Shaping a nanobody against a DUF1934 protein

The starting design is a 124-residue nanobody that sets all three CDR loops against a site made mostly of β-strands. Its target is a DUF1934 domain-containing protein from the Terrabacteria group, possibly one domain of a longer chain. The structures and binding effects here are model predictions, and experiments could show something different.

Target: MKAKIELRVGEQREKVISDGVGFYSKGRLRYFELDQKTKQEVWFDQDKIEIVRKGEVETRLRFRRFGLSSCEVNSQYGCMQVPVRLLKYEIYPLGIYLSYQMNEEDLYHFYWNIEPLG

Starting nanobody: QVQLQESGGGLVQTGGSLRLSCKASGRTSSILTMAWSRQAPGKQREFVASIRLIYGYTYYSGSVKGRFTVSRDNAKETVYLQMNDLKPEDSAVYYCAAARSLSRLTDESKVDYWGRGTQVTVSS

In silico complex, binder last:
């Protein structure tokens, strides 16, 4: 179904990545970033979340509560694995919170809000 | 195979502002992080700020946090450093850096490409 999908990133939710009409179904989100060119698809359930971002390069994040998490970055010059570690993953009726560490360096915080439109 | 060209340096009074630009050219589609470092005379080059080109995540040194902002314009393959509330200790040659990894580039050994630098001078 159509839904307004907002994705904010950062500990203070300071950066808006998406805020517009996308598609929401059981365990799946599809939407464009603000540039209307970069596309994100999200598959999720209670135990795992996978995020594919298709922009200048393609990134695939996979987080699992039980098992290893991964990040792949694909470009015209090859495929690269980036270390990631799941810190927190919470699902709400119309929202998702995800935090993880990348490269043993920075903490990433993702906040999805979903507003069904019919 | 990637060239970085800085611009926007110059002379400014204490409390003033400058905006630096770094234009990347060549095989730029492999670049995943861009950063700014600076070197004052007689000192080691130090990290200033970085931006991951995926998701636009930024990181700042403590000495510039709250005063400097790094940003990106994908259409021009240009990264900017907005420097506000400048102080004499900000005087340095500012270098653009880039990497084919998602490192925040606080470690200079992770930098793949350096620019030539642009001088910033902050007067009293």
């Amino acid at each position: 179904m159509k839904a307004k999908i907002e994705l904010r990133v950062g500990e203070q939710r300071e950066k808006v990545i998406s805020d517009g009409v996308g598609f929401y179904s059981k365990g799946r989100l599809r939407y464009f970033e603000l540039d209307q060119k970069t596309k994100q698809e999200v598959w999720f359930d209670q135990d795992k979340i996978e995020i594919v971002r298709k922009g200048e390069v393609e990134t695939r994040l996979r987080f699992r509560r039980f098992g290893l998490s991964s990040c792949e970055v694909n470009s015209q010059y090859g495929c690269m694995q980036v270390p990631v570690r799941l810190l927190k993953y919470e699902i709400y009726p119309l929202g998702i919170y995800l935090s993880y560490q990348m490269n043993e360096e920075d903490l990433y915080h993702f906040y999805w809000n979903i507003e069904p439109l019919g | 195979q990637v060239q970085l060209q800085e611009s926007g340096g110059g002379l400014v009074q204490t409390g003033g502002s400058l905006r630096l630009s770094c234009k990347a050219s060549g095989r730029t589609s492999s670049i995943l992080t861009m950063a700014w470092s600076r070197q004052a005379p007689g000192k080691q080059r130090e990290f200033v700020a970085s931006i991951r080109l995926i998701y636009g995540y930024t990181y700042y040194s403590g000495s510039v946090k709250g005063r400097f902002t790094v940003s990106r314009d994908n259409a021009k393959e240009t990264v900017y450093l907005q420097m506000n509330d400048l102080k004499p200790e900000d005087s340095a040659v500012y270098y653009c850096a880039a990497a084919r990894s998602l490192s925040r580039l606080t470690d200079e050994s992770k930098v793949d490409y350096w620019g030539r630098g642009t001088q910033v001078t902050v007067s009293s």

Numbering runs sequentially along each chain, without an antibody scheme. In CDR1, R27 and S30 rest on target Y77, and L32 on target V73 and M80. CDR2 sets Y55 and Y57 on a largely hydrophobic stretch that includes target V9, Y108 and F110. In CDR3, L102 meets target V82 and M102. Binder R52 and R104 both form salt bridges with target D106. Every mutation below is in the binder and is made on the running best, at first the starting design.

1. What T28→R + I31→T is predicted to do to binding is reduce it. Neither CDR1 residue has a steady target contact beforehand, yet the variant cannot be docked with confidence. The contacts offer no explanation, and the two mutations cannot be separated here. Both are discarded.

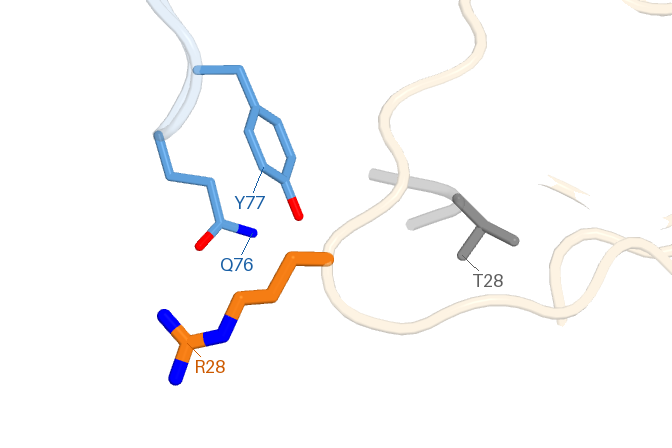
T28→R, laid onto the earlier design's pose near target Q76 and Y77, with the old side chain gray, the new one orange and target residues blue. Throughout, dashed lines are the polar contacts of just the one model drawn; a bond that most other predictions lack is treated as absent in the text.

2. The Y57→R variant is predicted to bind worse. The CDR2 tyrosine lies against target V9 and Y108 and hydrogen-bonds to the backbone of target G10 and H109. With arginine, no reliable pose emerges, perhaps because a positive charge fits poorly on this fairly nonpolar surface. Y57 stays.

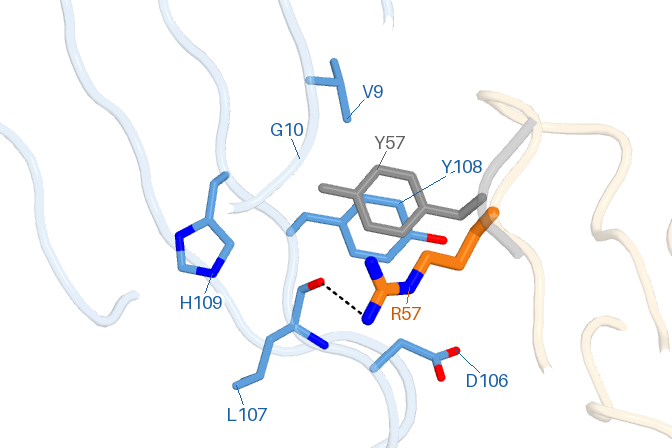
Y57→R with target V9, G10, Y108 and H109.

3. Predicted binding after Y55→N: reduced. This CDR2 tyrosine sits against target Q40, R53 and F110, and its replacement leaves the placement of the nanobody uncertain. A short amide probably cannot cover the surface that an aromatic ring does. The tyrosine is retained.

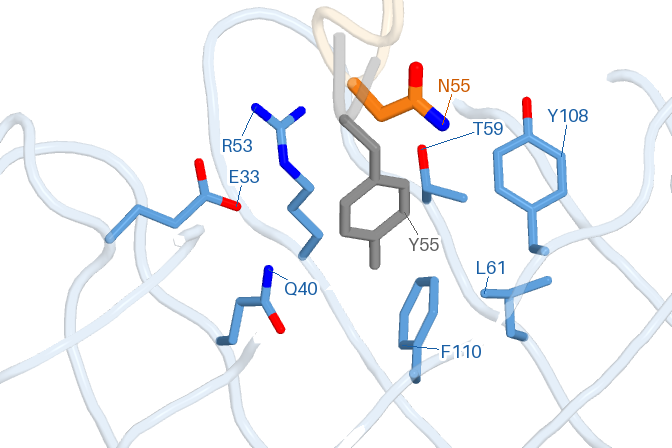
Y55→N with target Q40, R53 and F110.

4. Relative to the running best, I54→D + S101→T is expected to improve binding. In CDR2, position 54 gives up its packing on target V57 and T59, and the aspartate only grazes target R53, though their charges are complementary. In CDR3, S101 has no steady partner, whereas threonine, with its extra methyl group, reaches target M80. Elsewhere, binder Y55 gains target V9 while binder L102 loses target V82. Either mutation could be responsible, and both are carried forward.

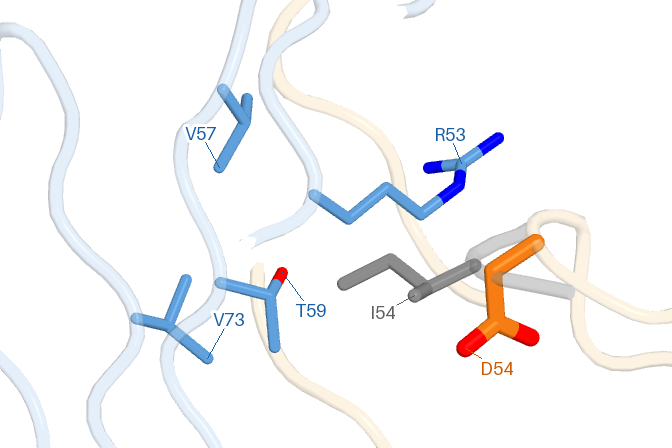
I54→D with target R53, V57 and T59.

5. The L102→M variant binds worse in the model. The CDR3 leucine touches target M102, and its backbone hydrogen-bonds to target N103. Methionine keeps the first contact and adds target V82, but lacks the hydrogen bond. That trade may be unfavorable in this setting, and leucine remains.

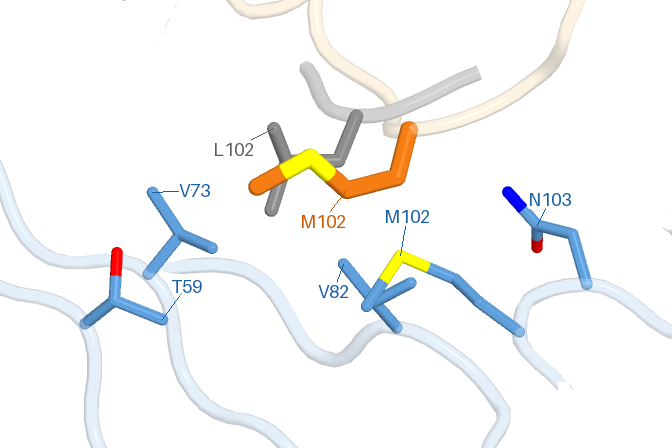
L102→M with target V82, M102 and N103.

6. Computed binding after R27→Q + L32→R + L102→R + T106→L: sharply reduced. Beforehand, binder R27 hydrogen-bonds to target Q76, and binder T106 only brushes target E105. Binder L32 lies on target V57 and V73, and binder L102 on target M102. The variant has no dependable pose. Putting two charges onto hydrophobic surfaces is a plausible cause, although no single mutation can be blamed. All are dropped.

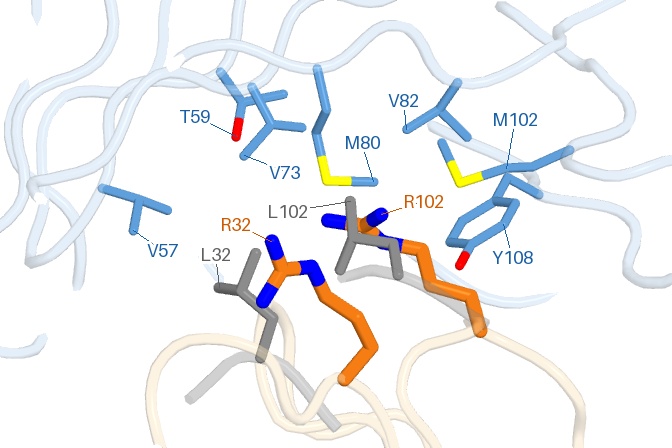
L102→R and L32→R with target V57, V73, M80, V82 and M102.

7. The predicted effect of I31→T + L53→Y + Y57→M + R100→F is to improve binding. The pose shifts. Binder position 53, previously without a steady contact, now lays a tyrosine against target R53 and V57 and hydrogen-bonds to the backbone of target E56 and V57. Binder M57 keeps target Y108 and adds D106, giving up the old tyrosine's hold on target V9 and its backbone bonds. In CDR3, position 100 moves from target Y77 to G78, C79 and M80, where a flat, nonpolar ring seems well suited. Position 31 still has no steady partner. The four mutations share the credit and enter the running best together.

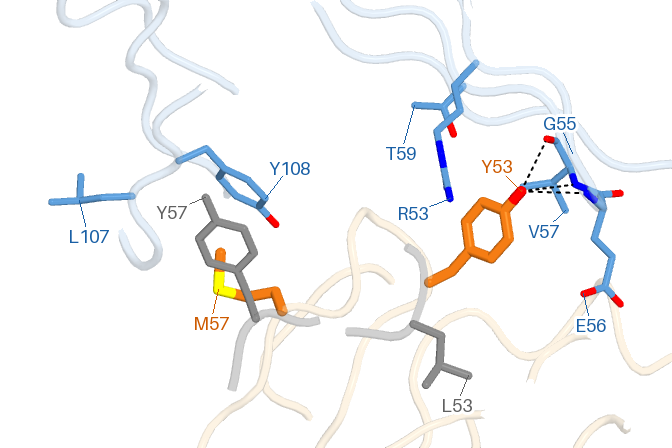
Y57→M and L53→Y with target R53, E56, V57 and Y108.

8. The L102→M variant is now predicted to bind better. Leucine here touches target M80, V82 and M102. Methionine lets go of M80 but keeps the others and, unlike in step 5, preserves the backbone hydrogen bond to target N103. Meanwhile, binder Y53 trades its bond to the target E56 backbone for one to T59, and binder Y55 gains target Y108 as binder D54 loses it. These exchanges do not clearly explain the gain, but the reversal shows that a mutation's effect can depend on its surroundings. Methionine is adopted.

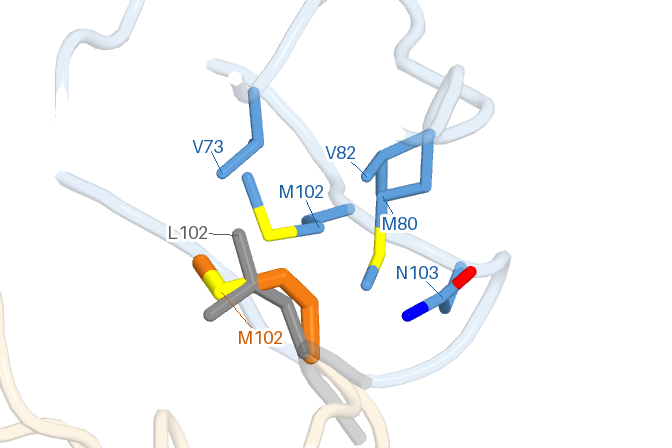
L102→M with target M80, V82, M102 and N103.

9. Modelled binding after T28→R: essentially unchanged. Threonine and arginine both just skim target E56, so the opposite charges yield no salt bridge. Binder D54 picks up a hydrogen bond to target Y108 without evident benefit. The running best keeps T28.

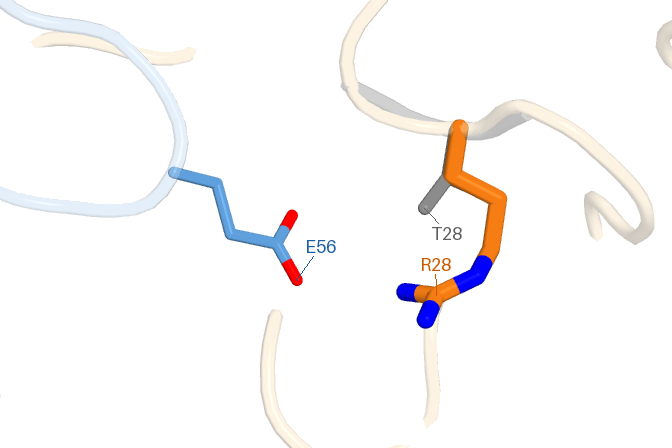
T28→R beside target E56.

10. What T28→R + G56→A does to predicted binding is essentially nothing. Position 28 again stays at the fringe of target E56. In CDR2, glycine hardly reaches target K15, while alanine makes a backbone hydrogen bond to it. A bond this peripheral may do little more than replace one to water. Neither mutation is kept.

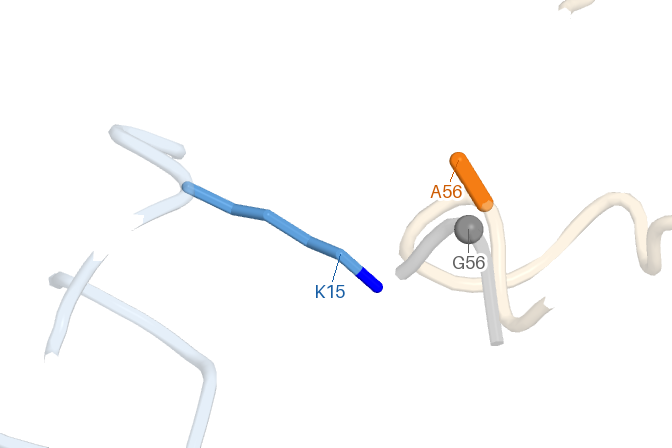
G56→A beside target K15.

11. The R52→L variant is expected to bind far worse. The CDR2 arginine lies against target D106, forms a salt bridge with it and hydrogen-bonds to target Y108. Leucine can supply neither polar interaction, which probably helps explain why the model finds no convincing pose. R52 stays.

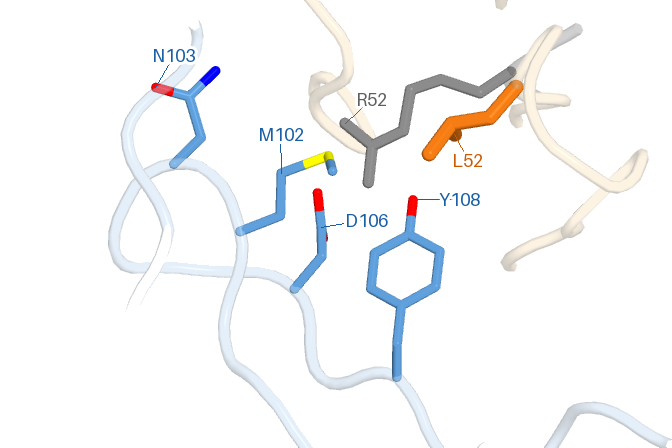
R52→L with target D106 and Y108.

12. Predicted binding after R27→S + R52→F + Y53→R + Y55→A: greatly reduced. All four original residues engage the target: R27 at Y77, R52 at D106 and Y108, Y53 at V57 and T59, and Y55 across a broad patch that includes V9, I17 and F110. The variant cannot be placed reliably. Losing both a salt bridge and much aromatic surface is a likely reason, though the individual costs are unknown. The set is discarded.

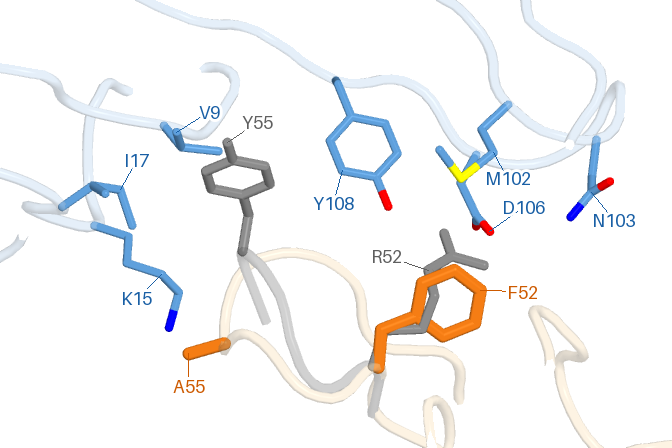
Y55→A and R52→F, laid onto the earlier design's pose, with target V9, I17, D106 and Y108.

13. Relative to the running best, G56→A makes almost no difference to computed binding. The backbone bond to target K15 reappears, as does the bond from binder D54 to target Y108. As in step 10, extra hydrogen bonds bring no advantage, and glycine remains.

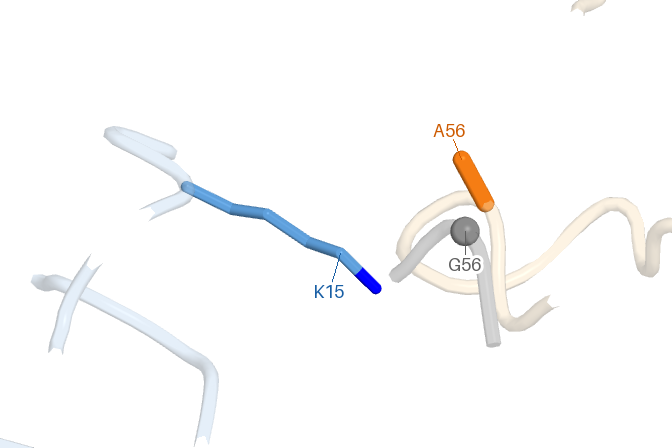
G56→A next to target K15.

14. The T33→S + G56→A variant binds far worse in the model. A56 again bonds to target K15, and CDR1 position 33 has no steady contact as either residue. Since G56→A alone is neutral, the result points to T33→S, at least in this pairing. Binder L32 slides from target V57 to V73, binder Y53 loses its bond to target T59, and binder Y55 leaves target V9. The threonine may support the loops from within the nanobody. Neither change is kept.

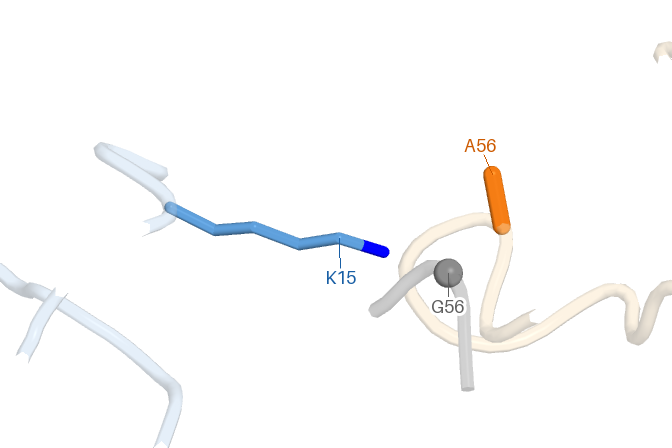
G56→A with target K15.

15. Computed binding after F100→R: much reduced. This restores the starting residue, isolating part of step 7. Phenylalanine covers target G78, C79 and M80, whereas arginine makes only glancing contact with M80. The effect spreads to CDR2, where Y53 loses target T59 and Y55 loses target V9 and Q40. The ring appears both to cover a nonpolar patch and to steady the pose, and it stays.

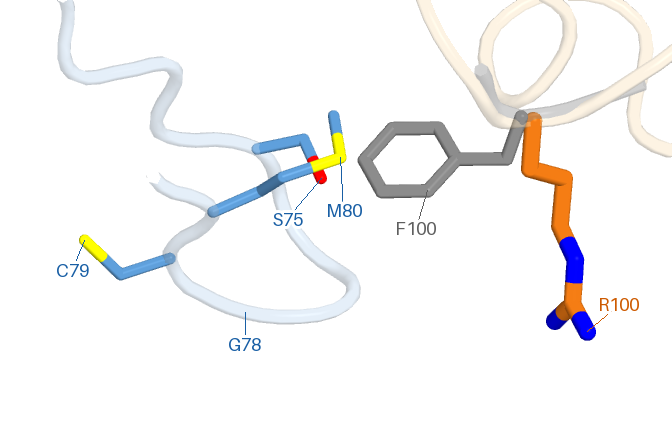
F100→R with target G78, C79 and M80.

16. S30→T is predicted to do essentially nothing to binding. Both small hydroxyl side chains rest on target Y77 from CDR1, and the added methyl finds no new partner. Serine is retained.

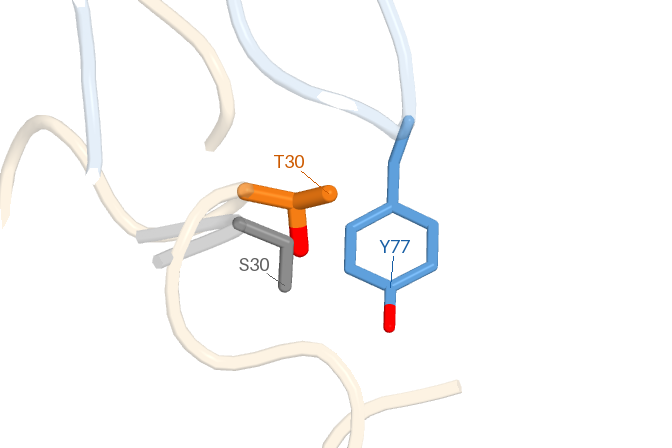
S30→T beside target Y77.

17. The S29→L + R52→L + Y53→L + M102→F variant is expected to bind worse. Binder L29 still meets target Y77. Binder L52 touches target Y108 but loses the salt bridge and hydrogen bond, and binder L53 keeps target V57 without bonding to T59. Binder F102 holds target M102 and N103 but loses V82. The pose shifts, and binder D54 forms a salt bridge with target R53. That may partly offset the loss of binder R52, since the drop is smaller than in step 11. None of the four is adopted.

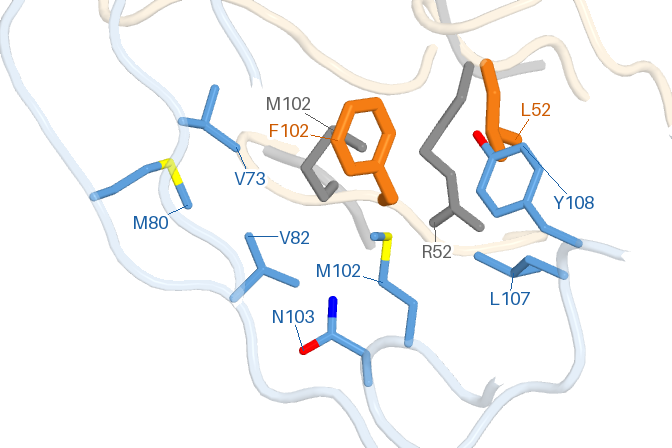
M102→F and R52→L with target V82, M102, N103 and Y108.

18. Modelled binding after Y55→R: sharply reduced. The tyrosine lies against target V9, I17, R53, Y108 and F110 and hydrogen-bonds to target Q40. With arginine, no trustworthy pose is found. A positive charge is probably unwelcome among these nonpolar groups and near target R53, and, like asparagine earlier, arginine lacks the ring. Y55 stays.

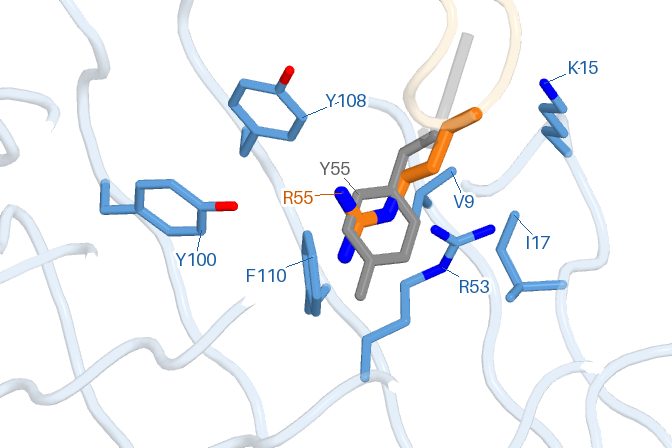
Y55→R with target V9, I17, R53, Y108 and F110.

The best design overall comes from step 8 and carries I31→T + L53→Y + I54→D + Y57→M + R100→F + S101→T + L102→M. It is predicted to bind far better than the start, with a confidently modelled interface.

Final nanobody: QVQLQESGGGLVQTGGSLRLSCKASGRTSSTLTMAWSRQAPGKQREFVASIRYDYGMTYYSGSVKGRFTVSRDNAKETVYLQMNDLKPEDSAVYYCAAAFTMSRLTDESKVDYWGRGTQVTVSS

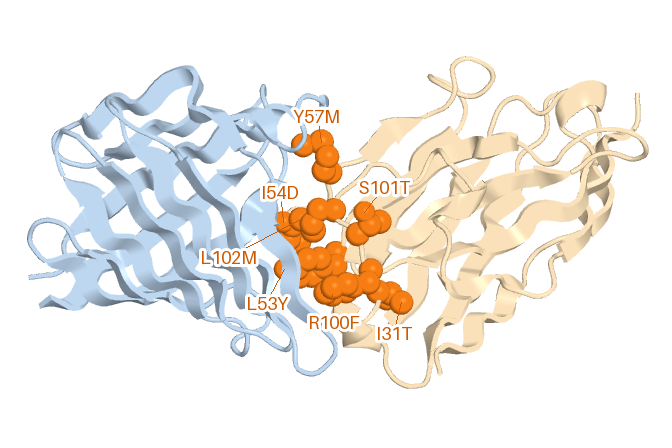
The whole final complex, with the target pale blue, the binder pale orange and side chains that differ from the start as orange spheres.

For this target, the predictions favor aromatic packing supported by well-placed polar contacts. The clearest preferences in the binder are tyrosine at 55 for the patch around target V9, Y108 and F110, phenylalanine at 100 for target G78 to M80, and arginine at 52 for target D106 and Y108. Binder Y53, M57 and R104 also feature in the favored interface, though none is tested alone. Position 102 suits a flexible hydrophobic side chain against target V82 and M102, with methionine beating leucine only in the later setting.

At the edges, R28, T30 and A56 in the binder are tolerated in the final design but offer no predicted gain. The predictions argue against arginine at binder positions 55, 57 and 100, against shrinking Y55, and against giving up R52. They also favor keeping T33, which seems to matter even without a steady target contact.